# Fitting a minibinder to a bacterial lipoprotein

The surface covered by this 73-residue minibinder comprised an exposed strand edge of a bacterial lipoprotein, together with neighbouring loops and helices. All structures and binding effects described here were model predictions, so experiments might show something different.

Target sequence: MKSTLTNAGKKALATACVGILALSLASCSNGDVSNAGDSRKIVGYDEINKEYRESIGKLSWPQDYTPPESMPSDSGTSFQQGWGDTQASNLFQCAWEKEWLNTYSSQPERSEEALKELEKVPEMGFMSPDRADDATRRFFKDNIDKAKLGDPSGIQQDVTANCPAS

Starting binder sequence: GIETYELDLEVDLENKKLTIKKITVERGINKPKRVEVEYSVETSEGVETYITFFPGFDIDLESIVEALVKLLQ

Structure prediction before any mutation:
Amino acid sequence: MKSTLTNAGKKALATACVGILALSLASCSNGDVSNAGDSRKIVGYDEINKEYRESIGKLSWPQDYTPPESMPSDSGTSFQQGWGDTQASNLFQCAWEKEWLNTYSSQPERSEEALKELEKVPEMGFMSPDRADDATRRFFKDNIDKAKLGDPSGIQQDVTANCPAS
Amino acid sequence: GIETYELDLEVDLENKKLTIKKITVERGINKPKRVEVEYSVETSEGVETYITFFPGFDIDLESIVEALVKLLQ
Repeated sequence: MKSTLTNAGKKALATACVGILALSLASCSNGDVSNAGDSRKIVGYDEINKEYRESIGKLSWPQDYTPPESMPSDSGTSFQQGWGDTQASNLFQCAWEKEWLNTYSSQPERSEEALKELEKVPEMGFMSPDRADDATRRFFKDNIDKAKLGDPSGIQQDVTANCPAS
Repeated sequence: GIETYELDLEVDLENKKLTIKKITVERGINKPKRVEVEYSVETSEGVETYITFFPGFDIDLESIVEALVKLLQ
């Protein structure tokens, strides 16, 4: 559902959506504070950009790629903790996938390094159940399994659909 | 794709009222990208509207509400 409705239709549709979503929430109920100590705090740009930069600094990068030094600034918005790490992790995945695609047919040492780095991805925080679903994890695993057999089709699909053009 | 949900979900807190107005979900192929939540907070001093980005996960309204309530406490 991608449409935006008028104010009157918005309230009527929102009431219906809230009713459906509320029923789903009633089955899962969120009035409980059982998640105390959760790292899901909502923070501003400075703190989330610090998270991003820390994640960038902990990761290894292909020789031909330099990640952005900072995330885009956007005054008046906030972010749940994990957003900065997820952005850095997505760049990491995309950079090594592109490296592998560029090297798998003719540069075995670089392509082997790229696969080794990509094998870290399933254990990174952005792939946890809080930030990714089973389909996302399975898609990535299948892509790497194909890549190990010399089949670029999975990684190519991921780069084309999900990575920035540069 | 992009999916937008227009809402009017109200949550009463001790000295304020939270209203979740809109949730926008962006997905890639087999990859959640982000969830954007627009909400308002009403206090004795007026009503302010905010936008918060959540890392890419399936829409989970209960988790969004929990995080916003923690922010506003």

At the start, binder Ile51 and Phe53 paired through their backbones with target Ser78 and Gln80. The binder's helix covered target Ile42, while its loop at positions 29–32 reached the target's helices. Each variant was made from, and compared with, the best design so far, called the reference. Residues belong to the binder unless marked as the target's.

## The pairing strand and its flanks

Lys31→Met/Lys33→Thr/Phe54→Trp scored far below the starting design. In the loop, Lys31 had hydrogen-bonded to target Asn90 and Gln93, while Lys33 only grazed the surface. On the strand, Phe54 had rested against target Ile42 and Gln80. The variant could not be placed reliably, so lost hydrogen bonds and an oversized ring remained only possible explanations.

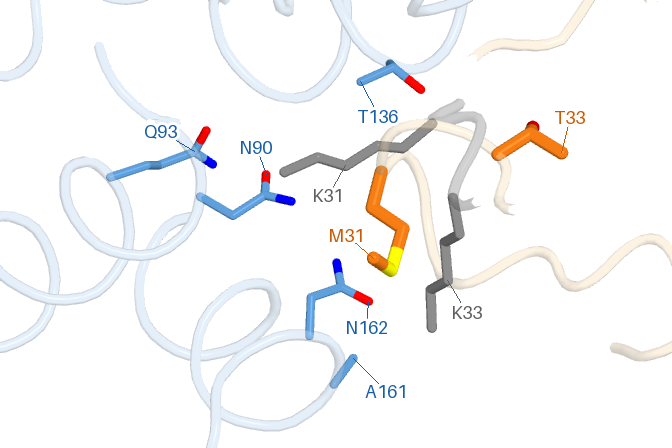
Lys31→Met/Lys33→Thr, with old side chains gray, new ones orange, and target residues including Asn90, Gln93 and Asn162 blue. Throughout, dashed lines are the polar contacts of just the one model drawn; the text counts only contacts that most of the models share.

Phe54→Tyr alone came out far behind in the prediction. Adding just a hydroxyl left the binder without a dependable placement, suggesting that the space by target Ile42 and Gln80 tolerated extra length or polarity poorly.

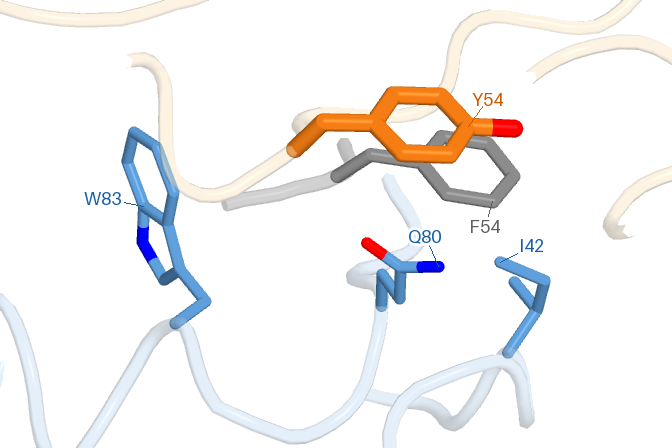
Phe54→Tyr beside target Ile42, Gln80 and Trp83.

With Gly28→Asn/Leu61→Met/Ala67→Val, the design scored far below the reference. Loop residue Gly28 had brushed target Asn162. In the helix, Ala67 had met target Ile42, and Leu61 had no lasting contact. Losing glycine's flexibility or putting branched valine in a helix may have hurt, but no trustworthy complex emerged to tell.

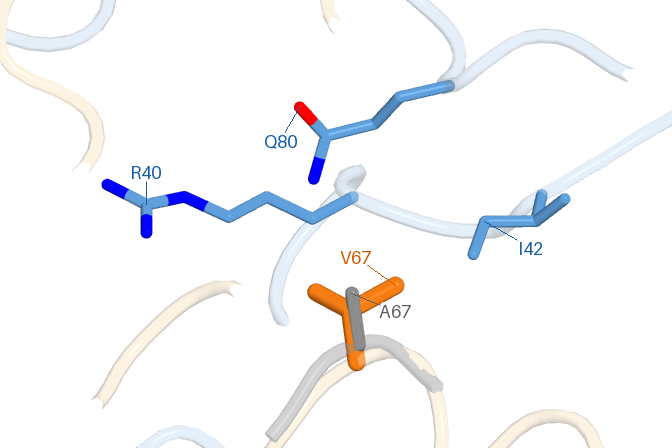
Ala67→Val, overlaid on the earlier pose, near target Arg40, Ile42 and Gln80.

Glu3→Ser/Glu6→Arg/Leu68→Phe also fell far behind. The first two positions, on the first strand, had little or no contact. Helix residue Leu68 had touched target Ile42, whereas phenylalanine did not, perhaps because its rigid ring fitted poorly. The binder shifted, and a new salt bridge from Arg27 to target Asp133 did not compensate.

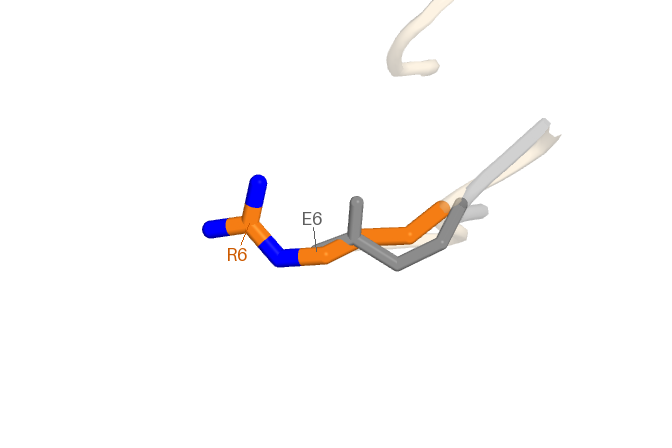
Glu6→Arg, with the old binder overlaid on the new pose and no target residue nearby.

The prediction put Thr4→Glu/Pro55→Ser/Val65→Met behind the reference. Strand residue Pro55 had nestled among target Gln80, Gly82, Trp83 and Arg131. In a different pose, Ser55 paired with target Ser78 and Gln80, previously the partners of Phe53. Serine has the backbone NH that proline lacks, which may have allowed the strand to slip. Positions 4 and 65 stayed off the interface.

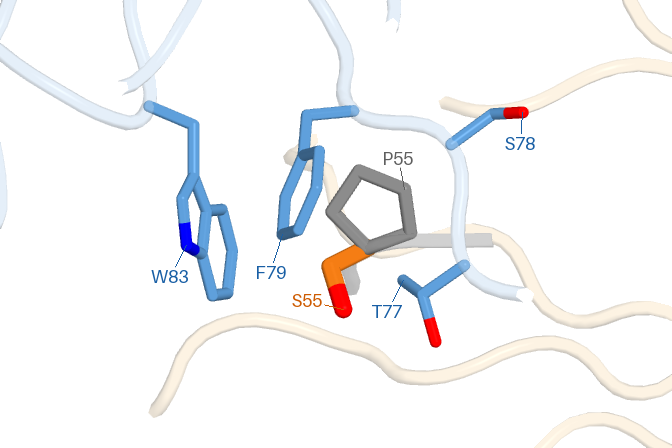
Pro55→Ser, with the old binder overlaid on the new pose, near target Ser78, Phe79 and Trp83.

Pro32→Ser scored below the reference. This loop position traded target Thr136 for target Trp83 as the binder adopted another pose, hinting that proline's stiffness had helped shape the loop.

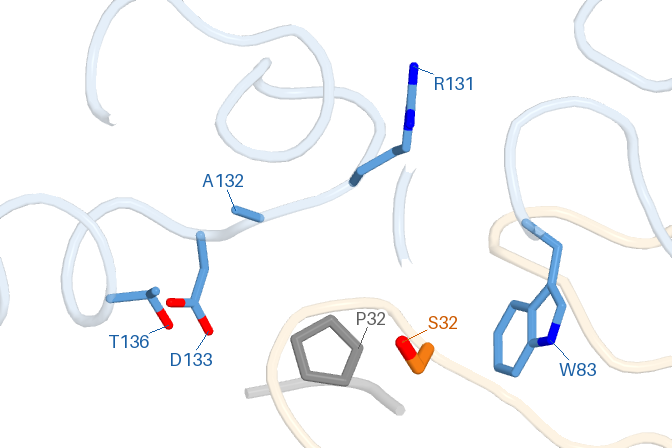
Pro32→Ser near target Trp83, Arg131 and Thr136.

## The helix and outlying positions

Phe54→Ala/Glu62→Asp/Ala67→Glu came out behind. Alanine lost the ring's contact with target Ile42, while Glu67 lay against target Arg40, Lys41 and Ile42 in a shifted pose. Helix position 62 remained uninvolved. Lost hydrophobic burial was a plausible cause, though it was not isolated.

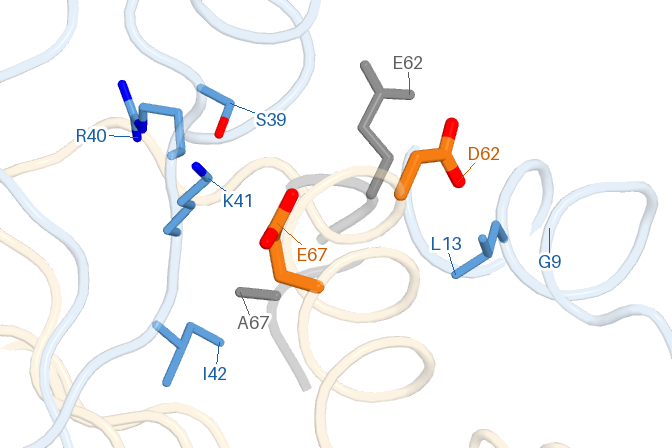
Glu62→Asp/Ala67→Glu, with the old binder overlaid on the new pose, and target Arg40, Lys41 and Ile42.

Glu6→Ala/Leu7→Glu/Leu71→Met scored far below the reference. Met71 kept the helix's contact with target Ile42, and positions 6 and 7 had no stable contacts before or after. The binder shifted and Pro55 lost target Arg131, but contacts alone hardly explained so large a drop.

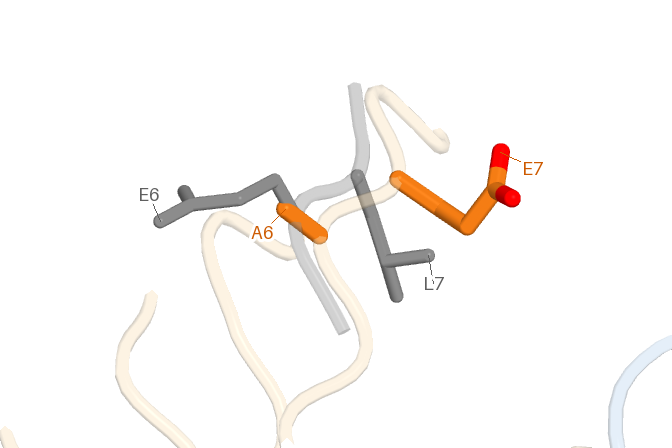
Glu6→Ala/Leu7→Glu, with the old binder overlaid on the new pose and no target residue nearby.

Phe57→Glu/Ala67→Ser/Leu71→Phe came out ahead in the prediction and became the reference. Loop residue Phe57 had only skimmed target Asp130 and Arg131, whereas glutamate settled against target Ala132 and Asp133, perhaps better suiting this polar loop. Ser67 retained target Ile42, and the larger Phe71 reached both target Ile42 and Ser78. As the binder shifted, Tyr50 met target Gly76, Ile51 formed a backbone hydrogen bond with it, and Ile29 reached target Gln157. Longer strand pairing may have helped, but no single substitution could take the credit.

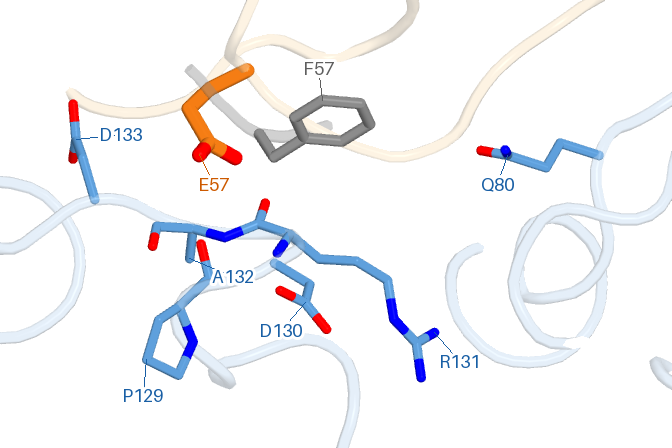
Phe57→Glu beside target Asp130, Arg131, Ala132 and Asp133.

Against this new reference, Glu10→Lys came out behind. Neither side chain at this second-strand position made lasting contact, yet the pose moved. Ile29 lost target Gln157, and Asn30 lost its hydrogen bond to target Thr136. The charge reversal presumably acted indirectly.

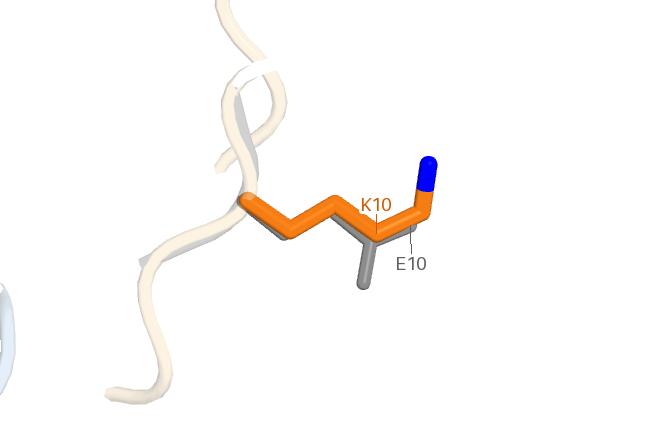
Glu10→Lys, with the old binder overlaid on the new pose and no target residue nearby.

## The strand beside target Trp83

Pro55→Asp scored above the reference and was carried forward. Aspartate stayed against target Trp83, hydrogen-bonded to target Thr86 and formed a salt bridge with target Arg131. The shifted pose added backbone hydrogen bonds between Asp55 and target Arg40, and between Glu57 and target Arg131, although Ile29 left target Gln157. Since the earlier Ser55 variant had fallen behind, complementary charge seemed a likelier explanation than simply removing proline.

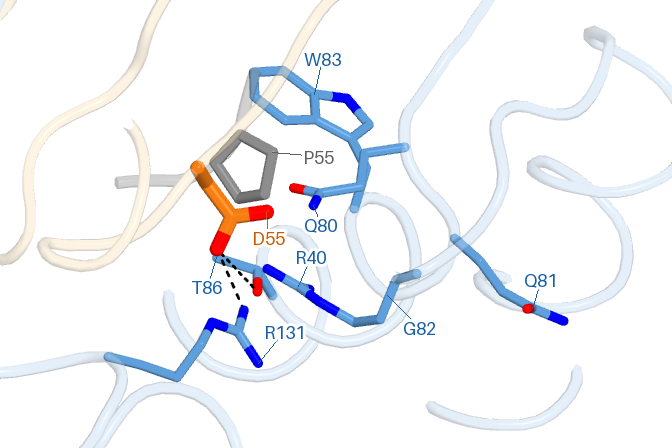
Pro55→Asp among target Arg40, Trp83, Thr86 and Arg131.

Phe53→Leu scored about level with the reference, so phenylalanine stayed. Despite a shift, leucine preserved the backbone pairing and the contacts with target Thr77, Phe79 and Trp83. Hydrophobic bulk apparently sufficed here without an aromatic ring.

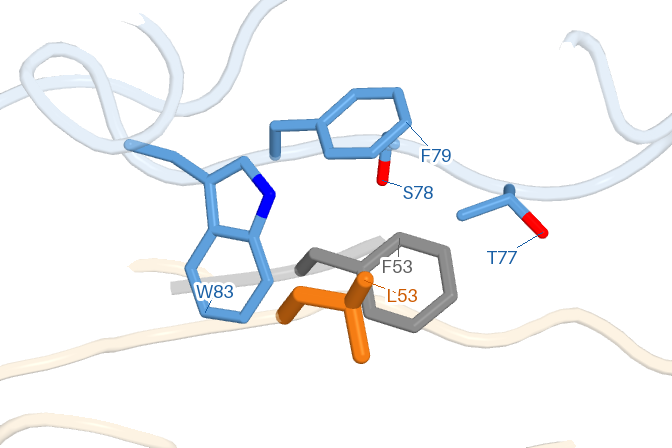
Phe53→Leu against target Thr77, Ser78, Phe79 and Trp83.

## The loops and adjoining strands

The prediction placed Asn30→Gly/Lys31→Arg/Arg34→Glu ahead, making it the reference. Lys31 had by then retained only target Asn162. Arginine kept that contact, reached target Gln93, hydrogen-bonded to target Asn90 and formed a salt bridge with target Asp158. Gly30 largely gave up target Phe139, which Ile29 took over, while Pro32 moved from target Thr136 to Phe126. Strand position 34 stayed against target Trp83. Arginine's broad, charged tip plausibly helped, though it was never tested alone.

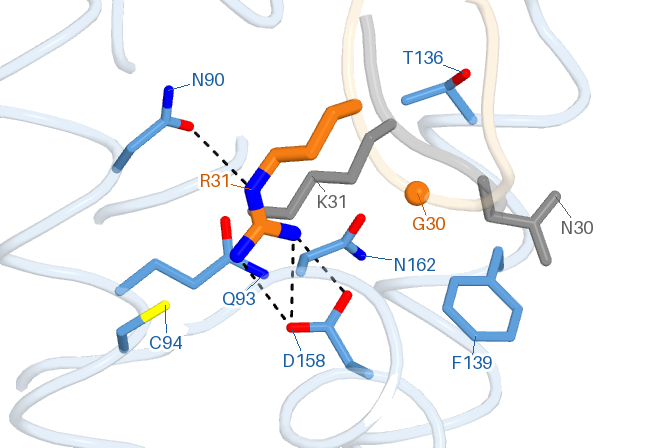
Asn30→Gly/Lys31→Arg near target Asn90, Gln93, Phe139 and Asp158.

Pro32→Leu/Tyr50→Leu/Phe54→Tyr scored far below that reference. Leu32 lost proline's contacts with target Phe126 and Arg131, strand position 50 moved from target Gly76 to Ile42 and Phe79, and Tyr54 found no stable partner. Thr49 replaced Ile51 in pairing with target Gly76, suggesting a slipped strand. Its earlier result made Tyr54 the leading suspect.

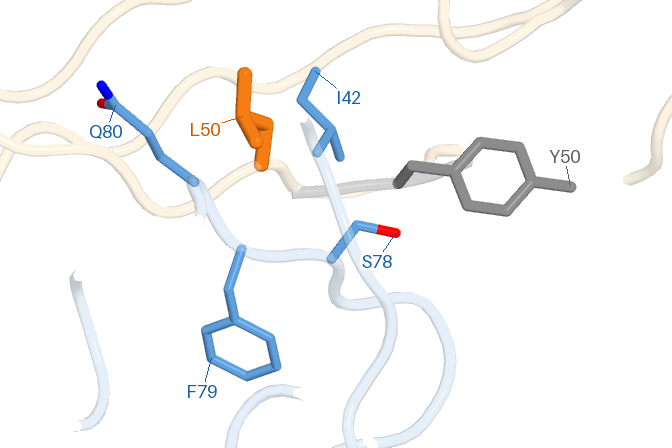
Tyr50→Leu, with the old binder overlaid on the new pose, near target Ile42 and Phe79.

With Gly30→Phe/Pro32→Val/Glu57→Leu, the design came out behind. Phe30 gained contacts with target Ala135, Thr136 and Phe139, but Val32 disengaged and Leu57 lacked the backbone hydrogen bond to target Arg131. The added hydrophobic surface apparently did not repay those losses.

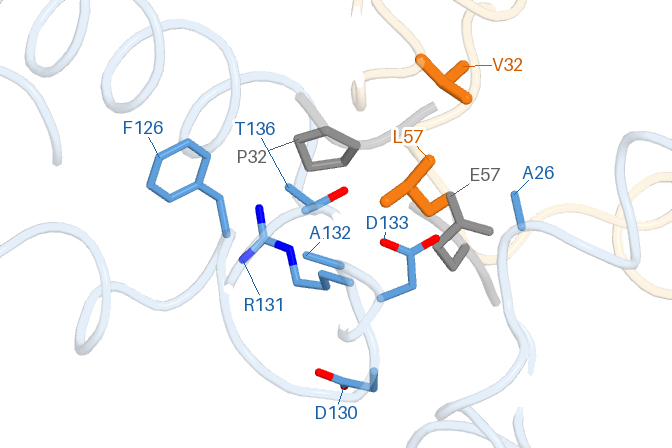
Pro32→Val/Glu57→Leu near target Phe126, Arg131, Ala132 and Asp133.

Arg31→Met/Pro32→Trp/Glu34→Phe scored below the reference. Methionine still touched target Asn162 but could not reproduce arginine's polar bonds to target Asn90 and Asp158. Neither new aromatic residue held a contact, and Asp55 drew away from target Thr86. The lost polar bonds and altered loop shape could both have contributed.

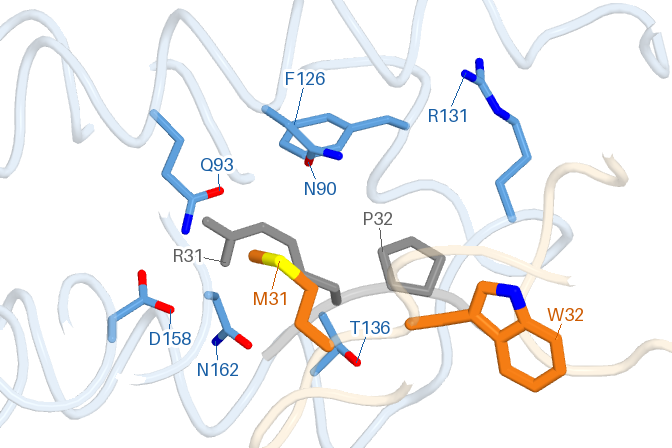
Arg31→Met/Pro32→Trp near target Asn90, Phe126, Asp158 and Asn162.

## The whole interface

The best design combined Asn30→Gly/Lys31→Arg/Arg34→Glu/Pro55→Asp/Phe57→Glu/Ala67→Ser/Leu71→Phe. It scored far above the start, with a confidently predicted interface.

Final binder sequence: GIETYELDLEVDLENKKLTIKKITVERGIGRPKEVEVEYSVETSEGVETYITFFDGEDIDLESIVESLVKFLQ

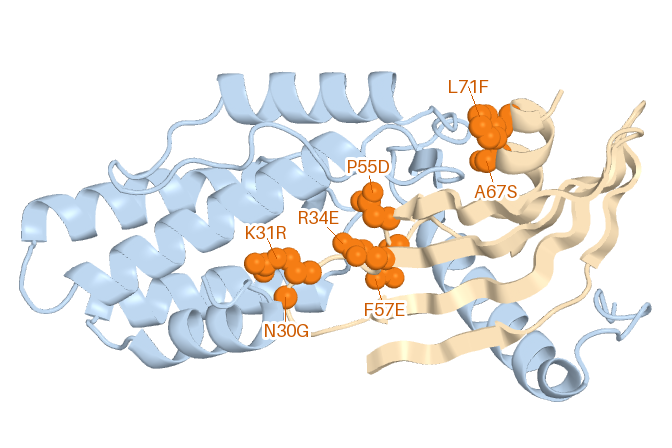
The final complex, with the target pale blue, the binder pale orange and side chains changed from the start as orange spheres.

The predictions favored a binder whose backbone at positions 51 and 53 paired with target Gly76, Ser78 and Gln80. Position 53 accepted phenylalanine or leucine, whereas every variant replacing Phe54 fell behind. That ring joined Thr52, Ser67, Leu68 and Phe71 in covering target Ile42.

Around this core, the predictions favored matched polar groups. The clearest was aspartate at 55, facing target Thr86 and Arg131. Arginine at 31, facing target Asn90 and Asp158, and glutamate at 57 had support only from combined substitutions. The predictions argued against replacing Pro32 or Phe54 and against reversing the charge of Glu10. Less directly, they also argued against hydrophobic side chains at positions 31 and 57.